The binder covers a largely hydrophobic, helical face of a MIF4G domain-containing protein from Anthemideae, along with the loops at its edges. It is an 89-residue minibinder that meets this surface mainly through its third helix, with further contacts from its N-terminus and first helix. All structures and effects on binding come from a prediction model, so they are plausible estimates and not measurements.

Target sequence: MNMELKSKLDEIKRLLNMLRDENFDVVKSQIIHTGITTPDCLKGVVSLIFDKAVAGHHLDCHLYARLCSALITELPSFPSHGGNDITFKGLLVKKVQDGFNYSGQILSARDQGTVRTIECRGMGDVCFLSALYHQNIVTEDFMNKTILKMCGLDRMPFGPGASSS

Starting binder sequence: MLTPAEAAKKISQKFPAETLEEGLRDYIEAKRNNDPIESPEGALFELILIFYKENFGSEDDKELLREFLRGLGIDPDDYDVDEILEMLR

Co-folded model of the target and the binder:
């Protein structure tokens, strides 16, 4: 990471630490005005917000999801060799998916005795995912697929229960 | 094919029973008050109910939801299941 990018991400991290309901618009504007003008910076911002949302106090998940909703609208996209542009939303959704793929693997491996640290991480991911859903950033289908992966149900067909007509 | 009870039992193997029932209570309280769900347990249960809705619940069958809750280790007789069905709509 070059020094200019590191300095910018350090400033954005500082701004995220200050974020509250009462200063939301000001802090959001300050984040945008740091100049998020490269894909590497965009990826860095997504990572900073994700890390704060899943590691922080669960009441703050709605605050960070609200910020994500605003940044999806206000930050630029960047071209990609893969055909699809690099966008804040695309990077955010992928970061969330990757977090749950890891958590699902750990939960399956820990059926033998649970690890408290892993449970806390998984709950932060779920809290943030719920907040993103309520901001309409992710769909009910995304939510369904996520719980399927978390519980090892993504390869199992479901039949109608007692209510078959 | 997994029934609601069988799917619920697989879900219950991944999460403590206290977490699941606390989540249901938090979900119900938030929905009654038109409040955001602010607890991790409530958020988890919301995901679980979205799963139920997408896979079993399109027909508003009270007995399917009761079966699902029993599979999670939750006694459906302790809750107003009709109210939960309305919350899922």
């Amino acid at each position: 990471m070059n020094m200019e990018l590191k300095s910018k991400l350090d400033e954005i991290k500082r701004l995220l630490n200050m974020l509250r309901d009462e200063n939301f618009d000001v802090v959001k504007s300050q984040i945008i005005h740091t100049g998020i003008t490269t894909p590497d910076c965009l990826k860095g911002v997504v990572s900073l917000i994700f890390d704060k949302a899943v590691a922080g106090h669960h009441l703050d998940c709605h605050l960070y999801a609200r910020l994500c909703s605003a940044l999806i609208t206000e930050l630029p996209s960047f071209p990609s060799h893969g055909g699809n542009d690099i966008t804040f939303k695309g990077l955010l959704v992928k970061k969330v998916q990757d977090g749950f793929n890891y958590s699902g693997q750990i939960l399956s491996a820990r059926d033998q005795g649970t690890v408290r640290t892993i449970e806390c991480r998984g709950m932060g991911d779920v809290c943030f995912l719920s907040a993103l859903y309520h901001q309409n950033i992710v769909t009910e289908d995304f939510m369904n697929k996520t719980i399927l992966k978390m519980c090892g149900l993504d390869r199992m067909p479901f039949g109608p229960g007692a209510s078959s007509s | 094919m997994l029934t609601p009870a069988e799917a619920a039992k697989k879900i219950s193997q991944k999460f403590p029973a206290e977490t699941l029932e606390e989540g249901l209570r938090d979900y119900i309280e938030a929905k009654r008050n038109n409040d955001p769900i602010e607890s991790p347990e409530g958020a988890l249960f919301e995901l679980i109910l979205i799963f139920y809705k997408e896979n079993f619940g399109s027909e508003d069958d009270k007995e399917l939801l009761r079966e699902f809750l029993r599979g999670l280790g939750i006694d459906p007789d302790d809750y107003d299941v009709d109210e939960i069905l309305e919350m899922l709509r």

Each mutant is compared with the parent, the best design so far. Substitutions are always in the binder.

## Mutant 1

E38->F/I48->F alters a loop glutamate, which touches target L59 and makes a backbone hydrogen bond to H58, and a helix 3 isoleucine lying against target I147. The mutant is predicted to bind more weakly. Both phenylalanines keep the packing partners, but the H58 bond disappears. An aromatic ring may be too bulky at either site, and the two effects cannot be separated.

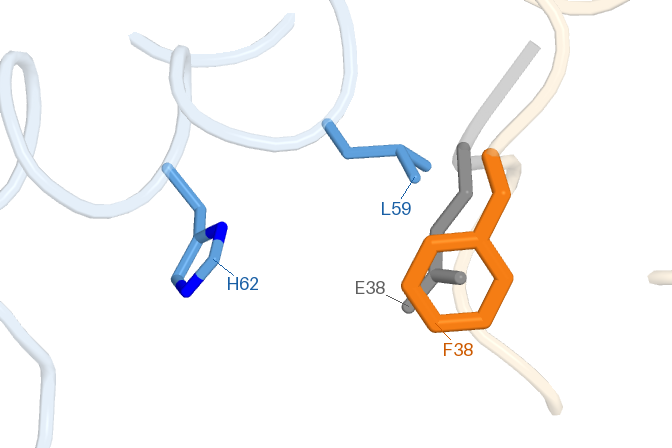
E38->F near target L59 and H62, with the old side chain gray, the new one orange and target residues blue. Each close-up shows one of several predicted models, with close polar atoms joined by dashes; some don't hold up in repeat predictions, and the text doesn't count them.

## Mutant 2

In K10->Y/K53->R, the helix 1 lysine rests on target L153 and M156, while the helix 3 lysine forms a salt bridge with target E140. Predicted binding is essentially unchanged. Y10 covers the same residues, and R53 keeps the bridge while adding a hydrogen bond to target Y133. Both appear to do the old jobs, with no evident return from the extra bond.

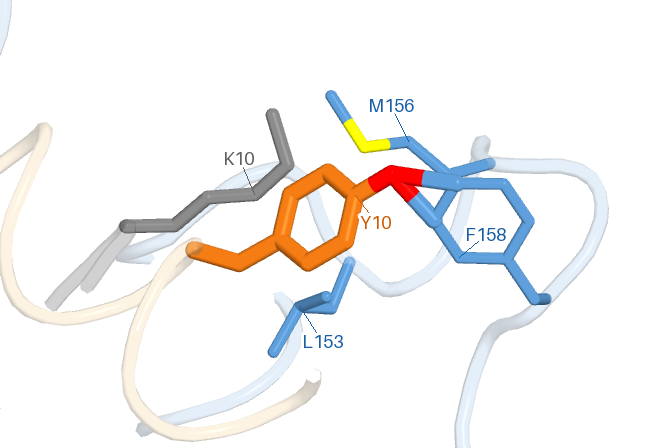
K10->Y beside target L153, M156 and F158.

## Mutant 3

K10->R changes only the lysine lying across target L153 and M156. The mutant is predicted to bind about as well as the parent. Arginine retains both contacts, suggesting that this site needs only some nonpolar surface, which lysine, arginine and tyrosine all offer.

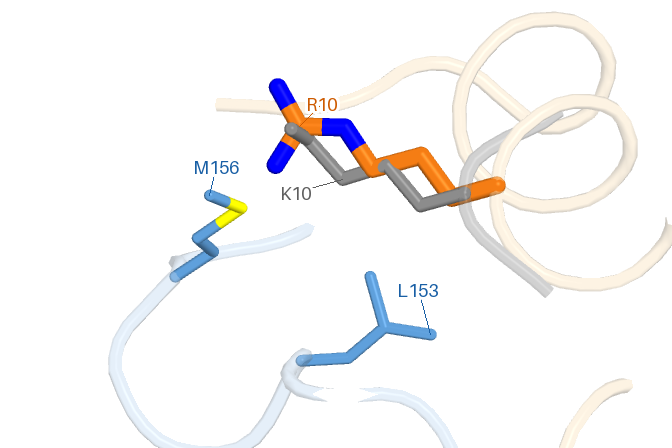
K10->R with target L153 and M156.

## Mutant 4

P4->V/E38->L replaces a helix 1 proline with no lasting target contact and the glutamate beside target H58 and L59. The pair has little effect on predicted binding. V4 stays clear of the target, and L38 touches L59 without the H58 bond. That bond thus seems dispensable, and its loss is unlikely to explain mutant 1.

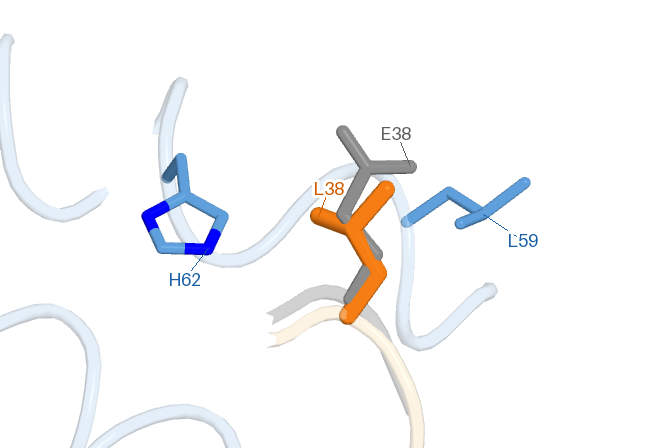
E38->L next to target L59 and H62.

## Mutant 5

L44->F/F51->T changes two helix 3 residues: L44 sits against target M123, and F51 nestles among target I147, L148, L153 and F158. Together they are predicted to impair binding. F44 additionally reaches V126, but T51 retains only L148. Binder A43, E46 and I48 lose their packing with V126, Y133 and I147, respectively, while binder N55 gains a backbone bond to A162. A small polar residue probably underfills the hydrophobic pocket, though F44 may also displace the helix.

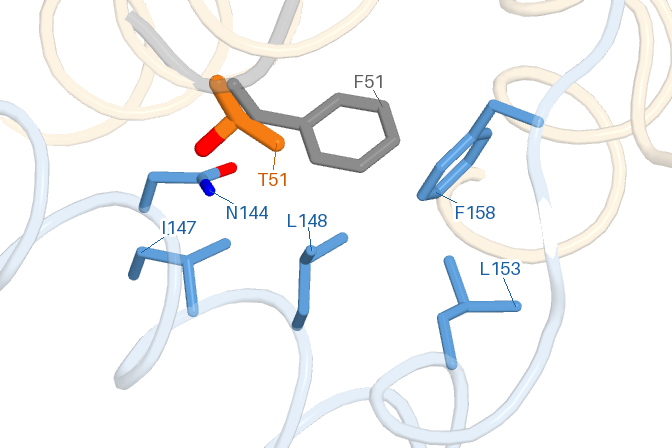
F51->T among target N144, I147, L148, L153 and F158.

## Mutant 6

M1->F/I11->V involves the N-terminal methionine, which lies along target P157, F158 and G159, and a helix 1 isoleucine touching target C151 and L153. Binding is predicted to stay about the same. F1 gives up G159, V11 gives up L153, and binder E54 now lies near the like-charged target D141. Both replacements are hydrophobic, which may preserve the packing that matters.

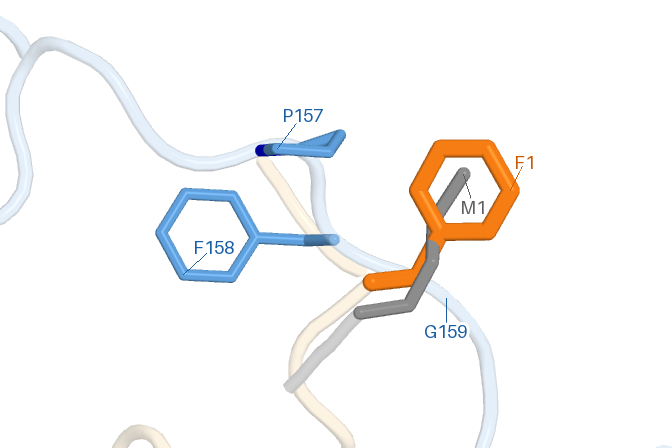
M1->F against target P157, F158 and G159.

## Mutant 7

E67->A shortens a helix 4 residue that has no persistent contact with the target. No appreciable change in binding is predicted. A67 also stays off the interface. Binder E38 loses its H58 bond and binder I48 its contact with I147, so neither interaction appears essential.

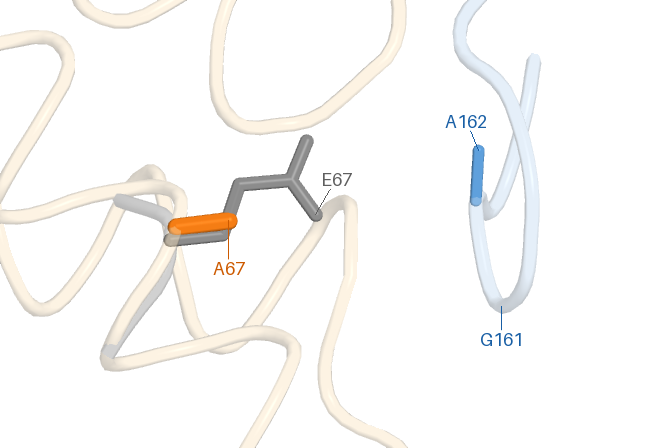
E67->A with target G161 and A162.

## Mutant 8

E46->N replaces a helix 3 glutamate that hydrogen-bonds to target S130 and H134 and lies against Y133 and H134. This substitution is predicted to impair binding. N46 only grazes S130, and the bond from binder E38 to H58 is also lost. Shorter and uncharged, asparagine probably cannot span the gap to the serine and histidine as the carboxylate does.

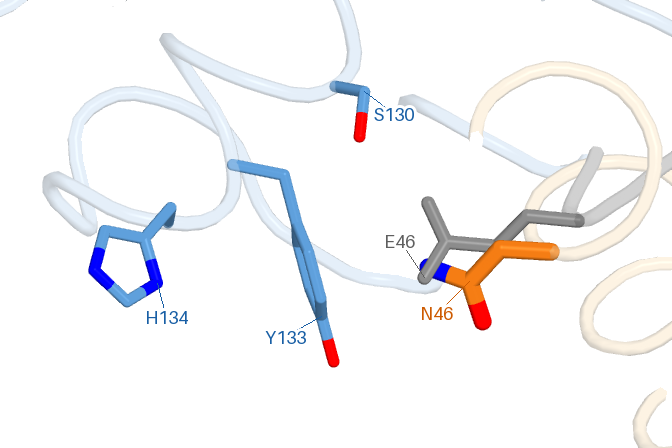
E46->N facing target S130, Y133 and H134.

## Mutant 9

L64->T places a polar residue in helix 4, where the leucine does not consistently touch the target. Predicted binding matches that of the parent. Threonine makes no regular contact either, and the helix appears to tolerate it.

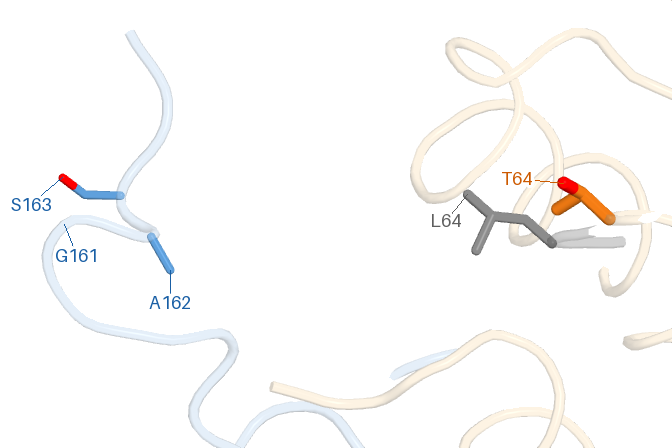
L64->T with target G161, A162 and S163.

## Mutant 10

T19->E adds a charge in helix 2, at a threonine with no stable partner on the target. The mutant is predicted to bind much as the parent does. E19 reaches target I118 but also approaches the negatively charged E119, and binder F51 loses touch with L153. The added packing and the repulsion may offset each other.

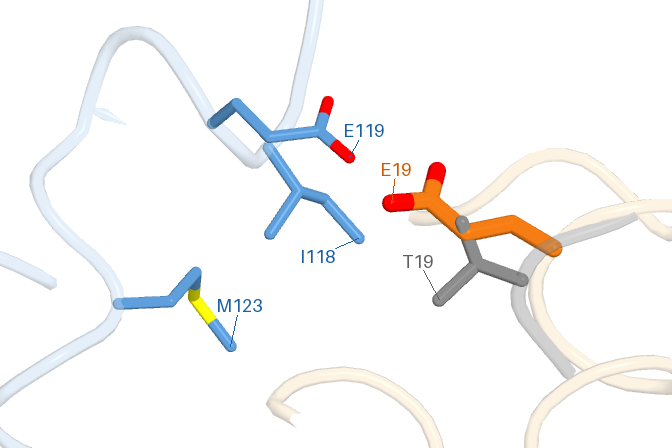
T19->E near target I118, E119 and M123.

## Mutant 11

F51->K/E59->D alters the phenylalanine surrounded by target I147, L148, L153 and F158, plus a binder loop residue outside the interface. The mutant is predicted to bind far more weakly. The model cannot place it on the target with confidence, so no new contacts can be assigned. Burying a charge in a hydrophobic pocket is the likely cause, consistent with mutant 5, although neither mutant changes F51 alone.

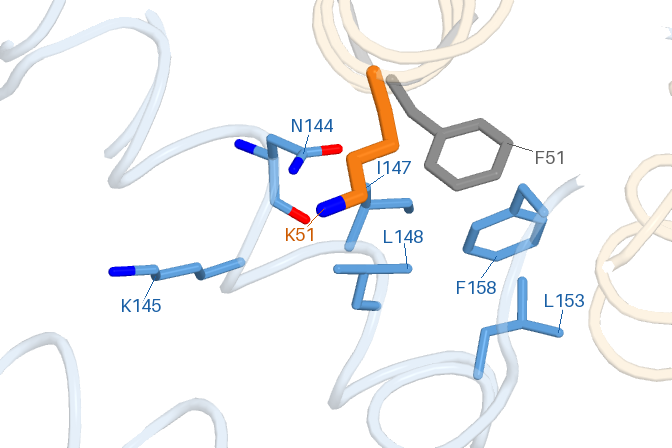
F51->K, with the mutant overlaid on the parent's pose, among target residues including I147, L148, L153 and F158.

## Mutant 12

E21->K/Y52->F reverses a charge in helix 2 and removes a hydroxyl in helix 3, at positions that lack regular target contacts. The pair is predicted to improve binding, and this mutant becomes the parent. Neither new residue engages the target, and the only addition is packing of binder K53 against its salt-bridge partner, E140. The contacts do not explain the gain well; either substitution might act through the binder's own fold or charge.

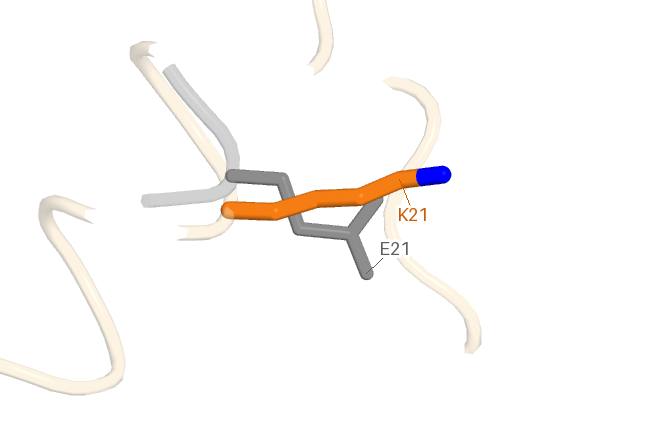
E21->K, with no target residue close enough to be drawn.

## Mutant 13

I11->T changes the helix 1 isoleucine that meets target C151 and L153. Binding is predicted to be much weaker. T11 keeps only C151, and binder A43, E46 and K53 lose their packing with V126, Y133 and E140, respectively. The similarly sized valine also lost L153 in mutant 6, without a predicted penalty. The likelier problem is therefore threonine's hydroxyl, which may unsettle a nonpolar site and shift helix 3.

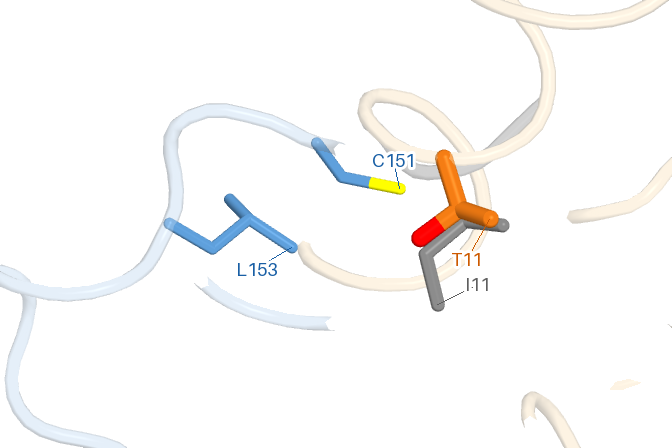
I11->T beside target C151 and L153.

## Mutant 14

In P16->V/E54->A, the loop proline touches target R116, while the helix 3 glutamate lies against target N144 and the like-charged E140. Predicted binding hardly moves. V16 loses R116, and A54 keeps N144 while shedding the repulsion. Any relief may be cancelled by the proline's removal, or alanine may be too small to help.

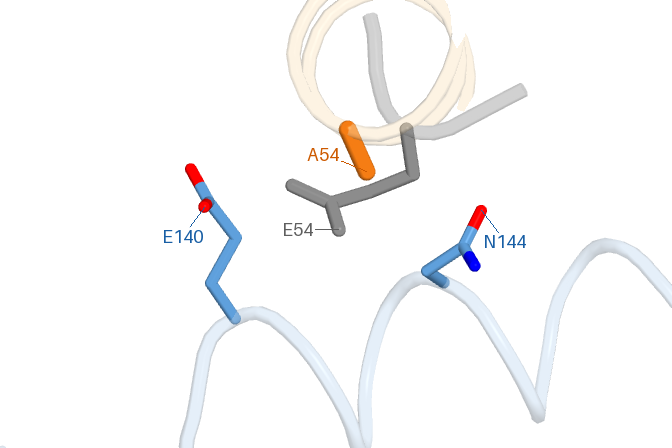
E54->A near target E140 and N144.

## Mutant 15

E54->V replaces only the glutamate that sits by target E140 and N144. The mutant is predicted to bind more tightly and becomes the parent. V54 rests on N144 and presents no charge to E140. Since alanine also removed the charge, the difference from mutant 14 may come from valine's larger nonpolar surface or from retaining binder P16.

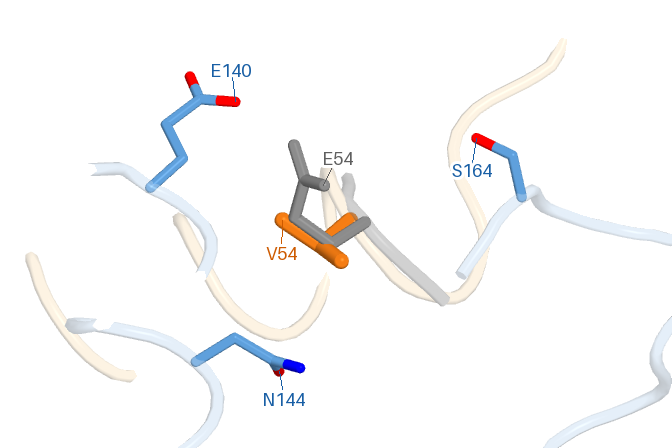
E54->V with target E140, N144 and S164.

## Mutant 16

E38->D/E46->W changes the loop residue touching target L59 and the glutamate that bonds to target S130 and H134 beside Y133. The combination is predicted to impair binding severely. D38 scarcely reaches L59, while W46 lies against S130 and Y133 but makes neither hydrogen bond. As in mutant 8, loss of the carboxylate's bonds is a likely cause, though tryptophan's bulk and the shortened D38 may contribute.

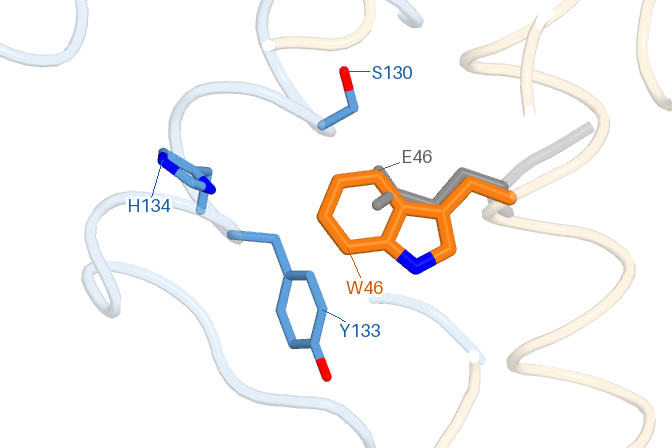
E46->W against target S130, Y133 and H134.

## Final design

The best design is mutant 15, which carries E21->K/Y52->F/E54->V. It is predicted to bind far more tightly than the starting design, and its interface is modelled with confidence.

Final binder sequence: MLTPAEAAKKISQKFPAETLKEGLRDYIEAKRNNDPIESPEGALFELILIFFKVNFGSEDDKELLREFLRGLGIDPDDYDVDEILEMLR

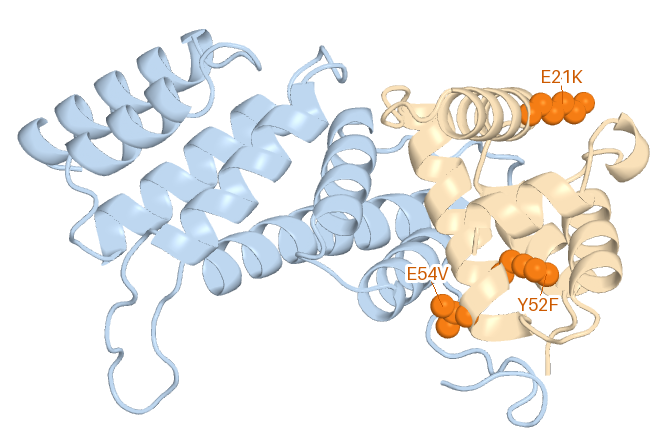
The final complex, with the target pale blue, the binder pale orange and side chains that differ from the start as orange spheres.

## What the target wants

The predictions favor a hydrophobic helix 3 face held by a few well-placed polar groups. Binder F51 fills the pocket of target I147, L148 and F158, and binder E46 bonds to target S130 and H134. Binder P40, A43, L47 and I50 cover the surface between target M123 and I147, binder L2, A7 and F56 meet target F158, and binder N55 bonds to target N144, though none of these was varied.

Binder position 11 suits a nonpolar side chain, isoleucine or valine, against target C151. Near target E140, the predictions favor a positive residue at 53 and valine over glutamate at 54. K21 and F52 are favored as a pair, for unclear reasons. Positions 1, 4, 10, 19, 64 and 67 tolerate the replacements tried, and 38 accepts leucine.

The predictions argue against a polar residue at 11 and against losing the glutamate at 46. On the evidence of paired substitutions only, they also disfavor small polar or charged residues at 51, and call for caution with phenylalanine at 38, 44 or 48.